Researcher: Which surface of the target does this binder cover? The target is ribosomal RNA large subunit methyltransferase H from Candidatus Peregrinibacteria, and the design is an 83-residue minibinder.

Target sequence: MHRITLLCVGPIKTKWIAEGCAHFLERLGHAVRMEVIEVPASKQTDPAKQREEESQRILAALEKREGDVWVLDESGKAQTSPAFASSLGALRDTGRTIIFVLGGAYGLTDPIRKRAHRVLKLSDMTFPHELCRLIFLEQLYRVTEINKGSGYHHA

Starting binder: MSKRSFLAKLVLDAHAEKIKSPGDREEFKREFEAVASDSSLSDEERYDEYARIFERMLERNAADFSKSDQQTLRYIIAMLRNH

Here is the predicted structure of the unmutated complex.
């Protein structure tokens, strides 16, 4: 099975969001070998300091891992589900692990984007970072179902 | 159940309980269940109907929702209406 890592800032505190994330992670586990790594959230009150601290924790975690780094960020390219599925399928066919990176409430610093093999965005809309993880996991599940040829994308 | 329908159900369950009017709360729950069980609706029609329920929740019960809740409701409405 394709090995996929989600590197993110955690934990999810909002109960219904955590429930949704768990639902999609369980379903993803039937299609991919999924790992979730949560770095601690920063306790800084200043947004720039919080972003920097969380980004440094993400960079440290990336240094321990091999793989194609795909950063989810507002500066990235939007993709349709079929286009995302095609990109993921191409990487799967090489046998390379993919590492998805999600920032916390205030996003990521430039060094993380410079490490990225790709930078993607989930939506043109801004939304709370916990909801961002839920949306990403749903999109990833949809993409894995497209690549399997199931009807999930249209259902 | 489609995955947008699953997300809509999660959002409804989390937010309807914040509505202080018991009548409004039960009305929105009933309407959601009626839309969810209507086999004559396409997925896109169903998503539009869910979006209308959430829009009415914001219009009628905004005072019961925090700013963060309202942002979540507005996001889900947009997602349901976007293909």
């Amino acid at each position: 099975m394709h090995r996929i890592t989600l590197l993110c800032v955690g934990p999810i505190k909002t109960k219904w969001i955590a429930e949704g994330c768990a639902h999609f992670l369980e379903r993803l586990g039937h299609a991919v070998r999924m790992e979730v790594i949560e770095v601690p959230a920063s306790k800084q009150t200043d947004p720039a300091k919080q972003r920097e601290e969380e980004s440094q924790r993400i960079l440290a975690a990336l240094e321990k891992r091999e793989g194609d780094v795909w950063v989810l960020d507002e500066s990235g390219k939007a993709q349709t589900s079929p286009a995302f599925a095609s990109s993921l399928g191409a990487l799967r066919d090489t046998g390379r692990t993919i590492i998805f990176v999600l920032g916390g409430a205030y996003g990521l610093t430039d060094p993380i984007r410079k490490r990225a093999h790709r930078v993607l965005k989930l939506s043109d809309m801004t939304f709370p970072h916990e909801l961002c993880r839920l949306i990403f996991l749903e999109q990833l599940y949809r993409v894995t179902e497209i690549n399997k040829g199931s009807g999930y994308h249209h259902a | 159940m489609s995955k947008r329908s699953f997300l809509a159900k999660l959002v409804l369950d989390a937010h309807a309980e914040k509505i202080k009017s018991p009548g409004d709360r039960e009305e929105f729950k009933r309407e959601f269940e009626a839309v969810a069980s209507d086999s004559s609706l396409s997925d896109e029609e169903r998503y539009d109907e869910y979006a209308r329920i959430f829009e009415r929740m914001l219009e009628r019960n905004a005072a019961d929702f925090s700013k963060s809740d309202q942002q979540t409701l507005r996001y889900i409405i947009a997602m349901l209406r976007n293909h």

Modeller: It covers a mostly helical surface, using its helices 1 and 4. The target offers W16, a hydrophobic patch of F127, L131, L134 and I135, and polar groups including H23, R27, E138 and R142. Every structure and every effect on binding here is computed, not measured.

Researcher: Does the binder mutation L10K damage binding?

Modeller: It doesn't; predicted binding is stable. In helix 1, lysine keeps leucine's contact with target E19 and adds a salt bridge to it, with no evident benefit. The starting design remains the current lead.

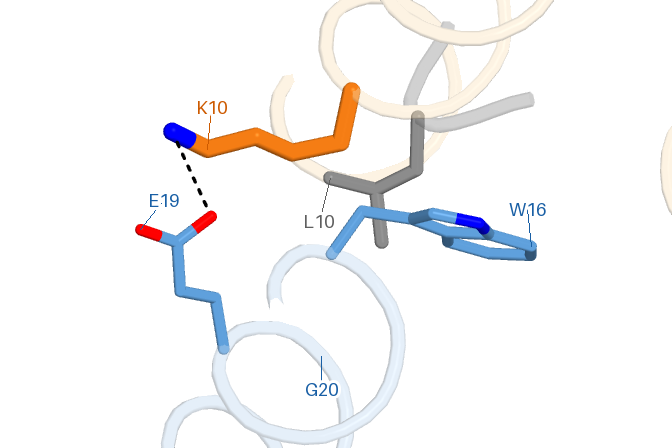
L10K beside target W16, E19 and G20, with the old side chain gray, the new one orange and target residues blue. The close-ups each come from a single predicted structure, whose polar contacts are dashed; the description keeps to bonds found in a majority of the models.

Researcher: True or false: A14M changes binding very little.

Modeller: False; predicted binding deteriorates. The helix 1 alanine rests against target W16. Methionine may be too bulky there, but this candidate cannot be placed reliably, so its contacts are unknown.

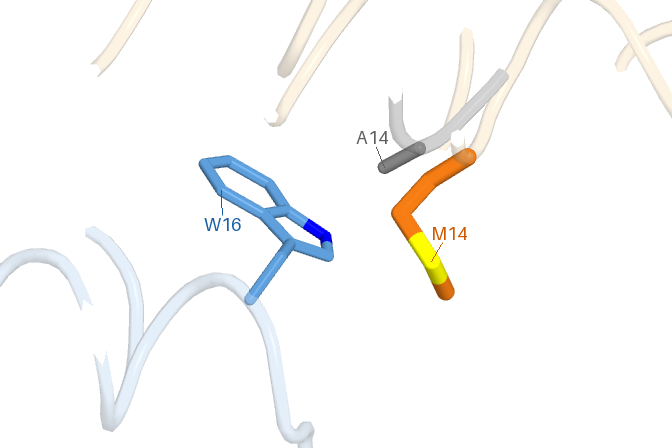
A14M beside target W16.

Researcher: Suppose A14T were present instead. Would the binder be poorer?

Modeller: Yes, it is predicted to be. Again the binding arrangement is uncertain. Perhaps even a small branched side chain is too much where alanine meets target W16.

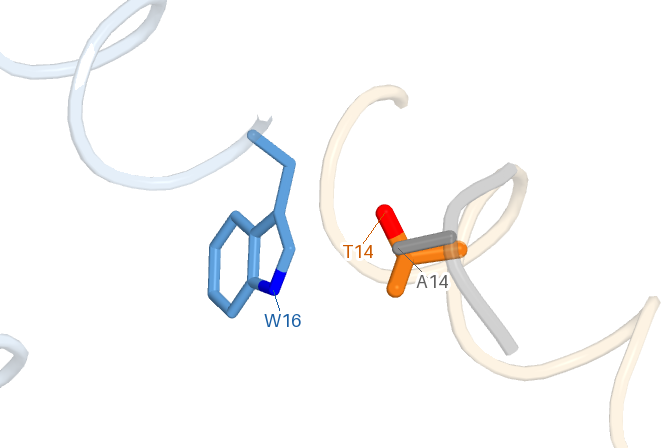
A14T beside target W16.

Researcher: In which direction does Y75W push binding?

Modeller: Upward, in the prediction. The helix 4 tyrosine touches target F127 and I135, while tryptophan also reaches L131 and L134. Its larger ring probably covers this hydrophobic patch more fully. Binder Q71 also gains a hydrogen bond to the backbone of target T126. This becomes the current lead.

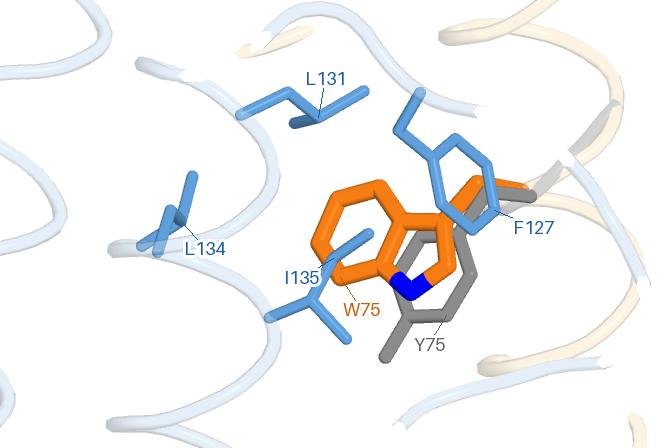
Y75W among target F127, L131, L134 and I135, with the old binder laid onto the new pose.

Researcher: Assess whether F6L damages binding.

Modeller: It does; predicted binding suffers greatly. Both side chains lie against target H23 from helix 1, so the contacts don't explain the loss.

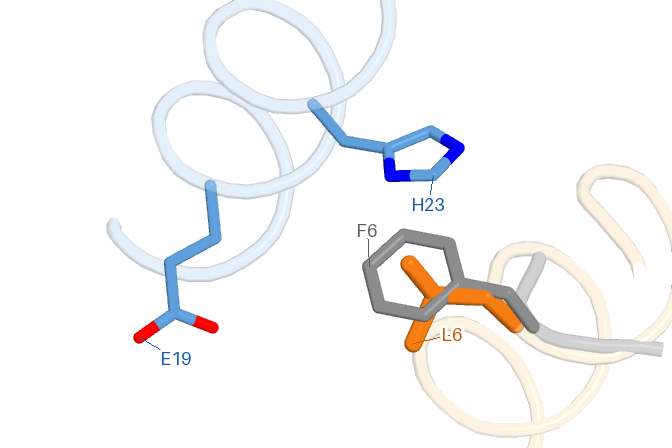
F6L near target E19 and H23.

Researcher: True or false: compared with the current lead, F6T+A14Y makes little difference.

Modeller: False; modelled binding deteriorates sharply. Threonine still meets target H23 and tyrosine meets target W16, but binder W75 loses target L134. Crowding at position 14 is plausible, though neither mutation can be blamed separately.

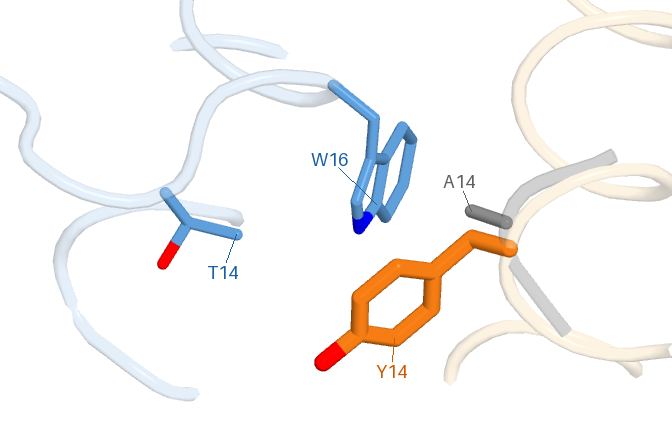
A14Y near target T14 and W16.

Researcher: Would R4Y make this a poorer binder?

Modeller: No, it is expected to be about as good. In helix 1, arginine contacts target Y152 and sits near the similarly positive R142. Tyrosine removes that charge pairing and hydrogen bonds to target E138, R142 and Y152. These attractive-looking contacts bring no clear gain, so R4 stays.

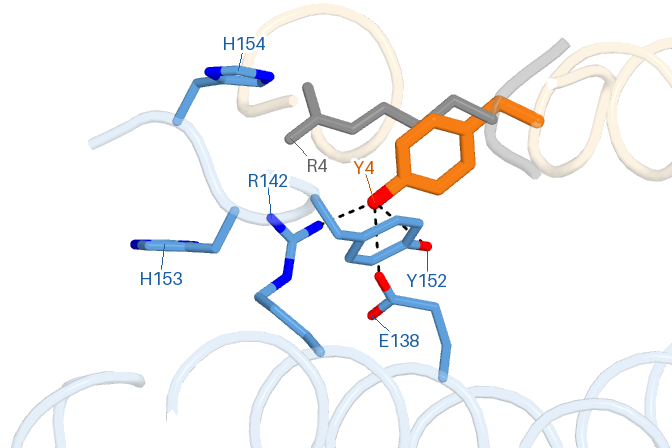
R4Y near target E138, R142 and Y152.

Researcher: Which way does K3D push binding?

Modeller: Strongly upward, by prediction. The helix 1 lysine puts a positive charge beside target R27. Aspartate forms a salt bridge with that arginine and hydrogen bonds to target H23 and Y141. Turning repulsion into attraction probably drives the gain. The current lead now carries K3D+Y75W.

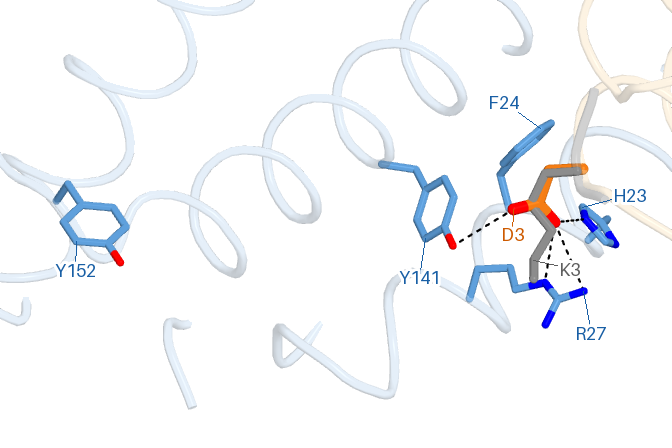
K3D among target H23, F24, R27, Y141 and Y152.

Researcher: Does F6V harm binding?

Modeller: It doesn't; computed binding holds steady. Valine keeps the contact with target H23, while binder M79 gains contact with target E138 and the backbone of binder N82 hydrogen bonds to target R142. Why valine is tolerated when leucine isn't remains unclear, and the background now includes D3. F6 stays.

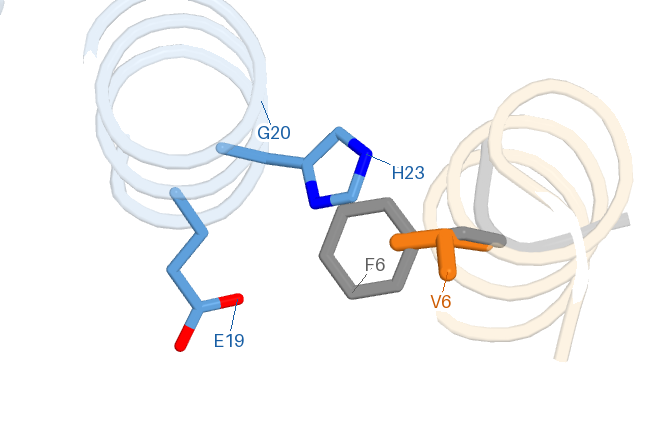
F6V near target E19, G20 and H23.

Researcher: True or false: V11A+T72S leaves binding nearly unchanged.

Modeller: False; predicted binding improves. These positions, in helices 1 and 4, touch target W16 before and after, and binder L7 now reaches it too. Smaller side chains may let the ring settle between the helices, though their separate contributions are unknown. Both join the current lead.

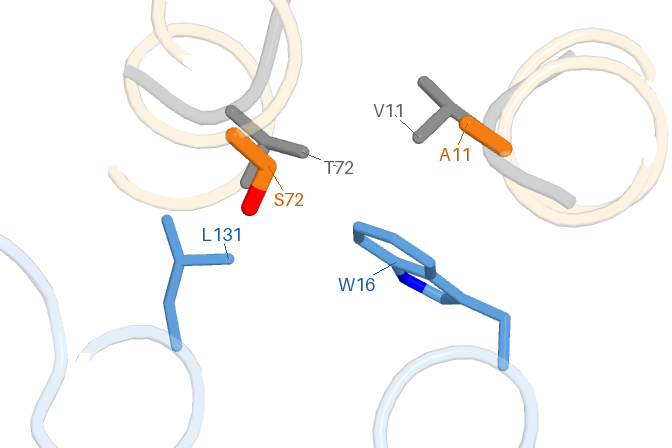
V11A+T72S near target W16 and L131.

Researcher: Suppose W75L were present. Would binding be poorer?

Modeller: Yes, far poorer in the prediction. Leucine keeps target F127, L131 and I135 but loses L134 and E138, and binder Q71 loses its hydrogen bond. Hydrophobicity alone seems insufficient without tryptophan's breadth.

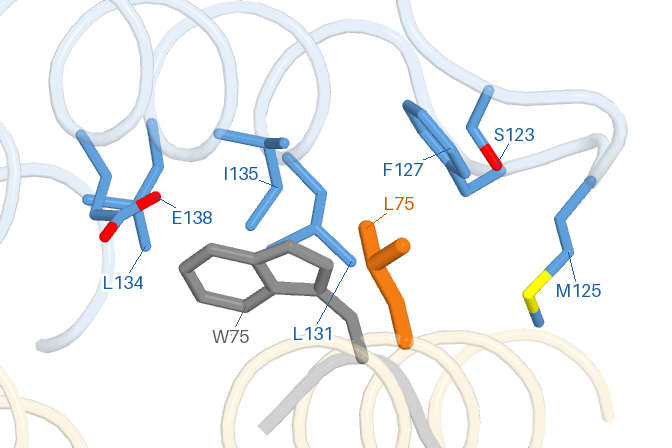
W75L among target F127, L131, L134, I135 and E138.

Researcher: In which direction does D3I+N82E move binding?

Modeller: Steeply downward, as modelled. Isoleucine still touches target H23 and R27 but gives up aspartate's salt bridge and hydrogen bonds. Glutamate, in the binder's terminal loop, trades a backbone hydrogen bond for a salt bridge with target R142. Losing D3 is a plausible cause, but the pair doesn't isolate it.

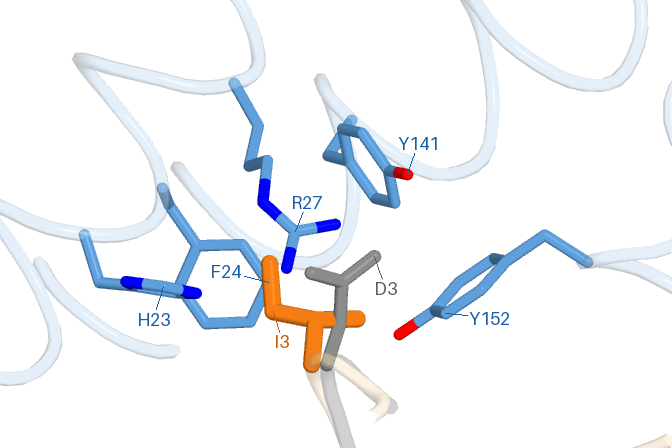
D3I among target H23, F24, R27, Y141 and Y152.

Researcher: Assess whether S68N damages binding.

Modeller: It doesn't; predicted binding is stable. The helix 4 serine only grazes target P128, and asparagine makes fuller contact to no clear advantage. S68 stays.

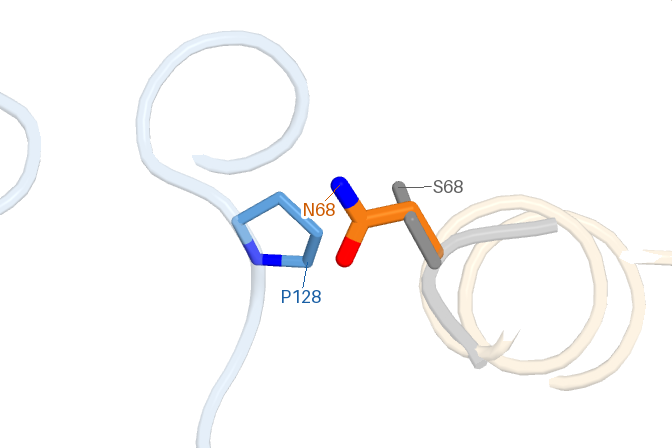
S68N beside target P128.

Researcher: True or false: Q71A changes binding very little.

Modeller: True, by prediction. Alanine loses the hydrogen bond from helix 4 to the backbone of target T126 and merely brushes target F127, P128 and L131. That bond appears dispensable, though the current lead keeps Q71.

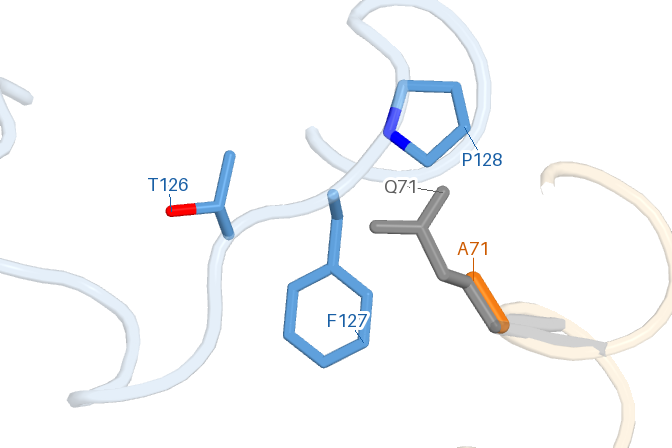
Q71A near target T126, F127 and P128.

Researcher: With R4Q+F6L, would the binder be poorer?

Modeller: Yes, it is expected to be. Glutamine removes the positive charge near target R142 and touches target Y152, while leucine keeps target H23. However, binder D3 no longer nestles against target H23 and R27, and binder L7 loses target W16. The outcome echoes F6L alone, but R4Q's share is unknown.

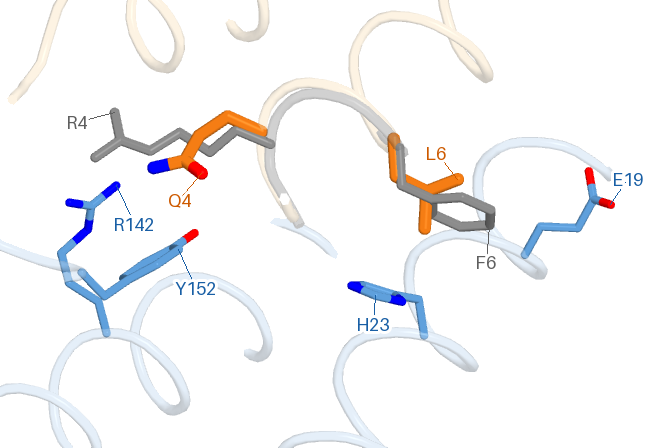
R4Q+F6L near target E19, H23, R142 and Y152.

Researcher: Where does M79T+N82W push binding?

Modeller: Downward, in the prediction. Position 79 in helix 4 still touches target E138. Tryptophan lies against target R142 without the backbone hydrogen bond that N82 makes. Binder L7 also loses target W16. The two mutations' effects can't be separated.

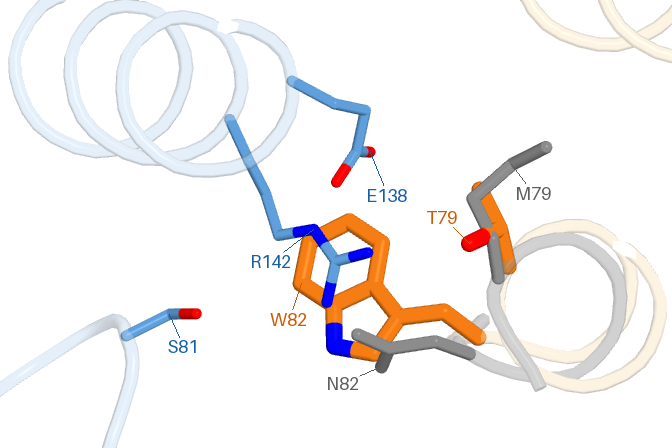
M79T+N82W near target S81, E138 and R142.

Researcher: Does A14K damage binding?

Modeller: It does; predicted binding suffers. Lysine touches target W16 as alanine does, but binder L7 and A11 both lose that ring. As with the other replacements here, extra bulk probably disturbs the fit.

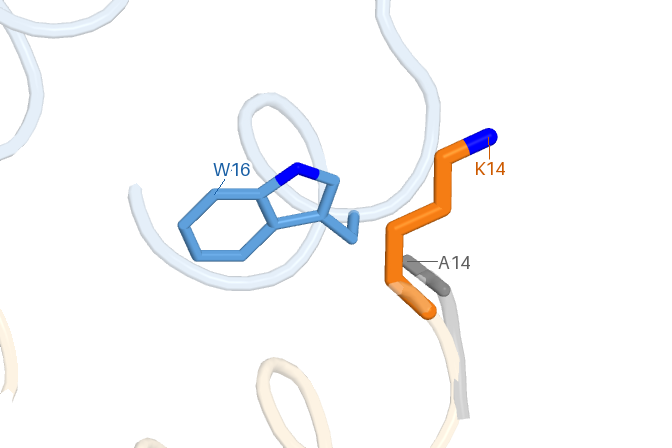
A14K beside target W16.

Researcher: Which design comes out best overall?

Modeller: The one carrying K3D+V11A+T72S+Y75W. It is predicted to bind far better than the starting design, and its interface is modelled with confidence.

Final binder: MSDRSFLAKLALDAHAEKIKSPGDREEFKREFEAVASDSSLSDEERYDEYARIFERMLERNAADFSKSDQQSLRWIIAMLRNH

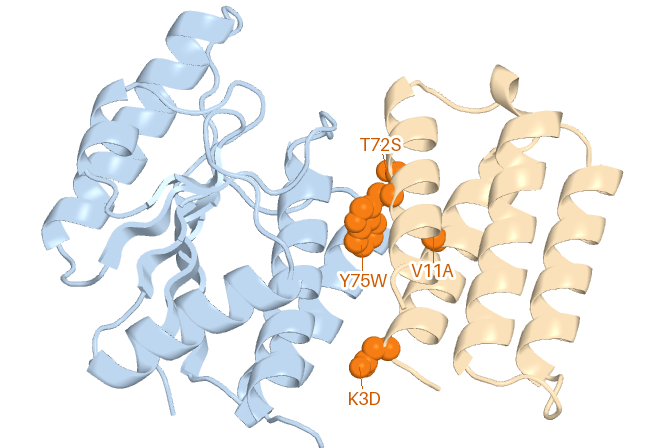
The whole final complex, with the target pale blue, the binder pale orange and the side chains that differ from the start as orange spheres.

Researcher: What does this target want from a binder?

Modeller: The predictions favor aspartate at binder position 3, complementing target R27 and hydrogen bonding to H23 and Y141, and tryptophan at position 75, spanning target F127, L131, L134 and I135. Around target W16 they favor small binder side chains: A14, and A11 together with S72. Binder position 6 suits phenylalanine and tolerates valine, at least alongside D3.

They argue against a positive charge at binder position 3, larger residues at 14, and leucine at 6 or 75. New polar contacts from positions 4 and 10 bring little predicted benefit, so the value of a salt bridge or hydrogen bond seems to depend on where it sits and what it replaces.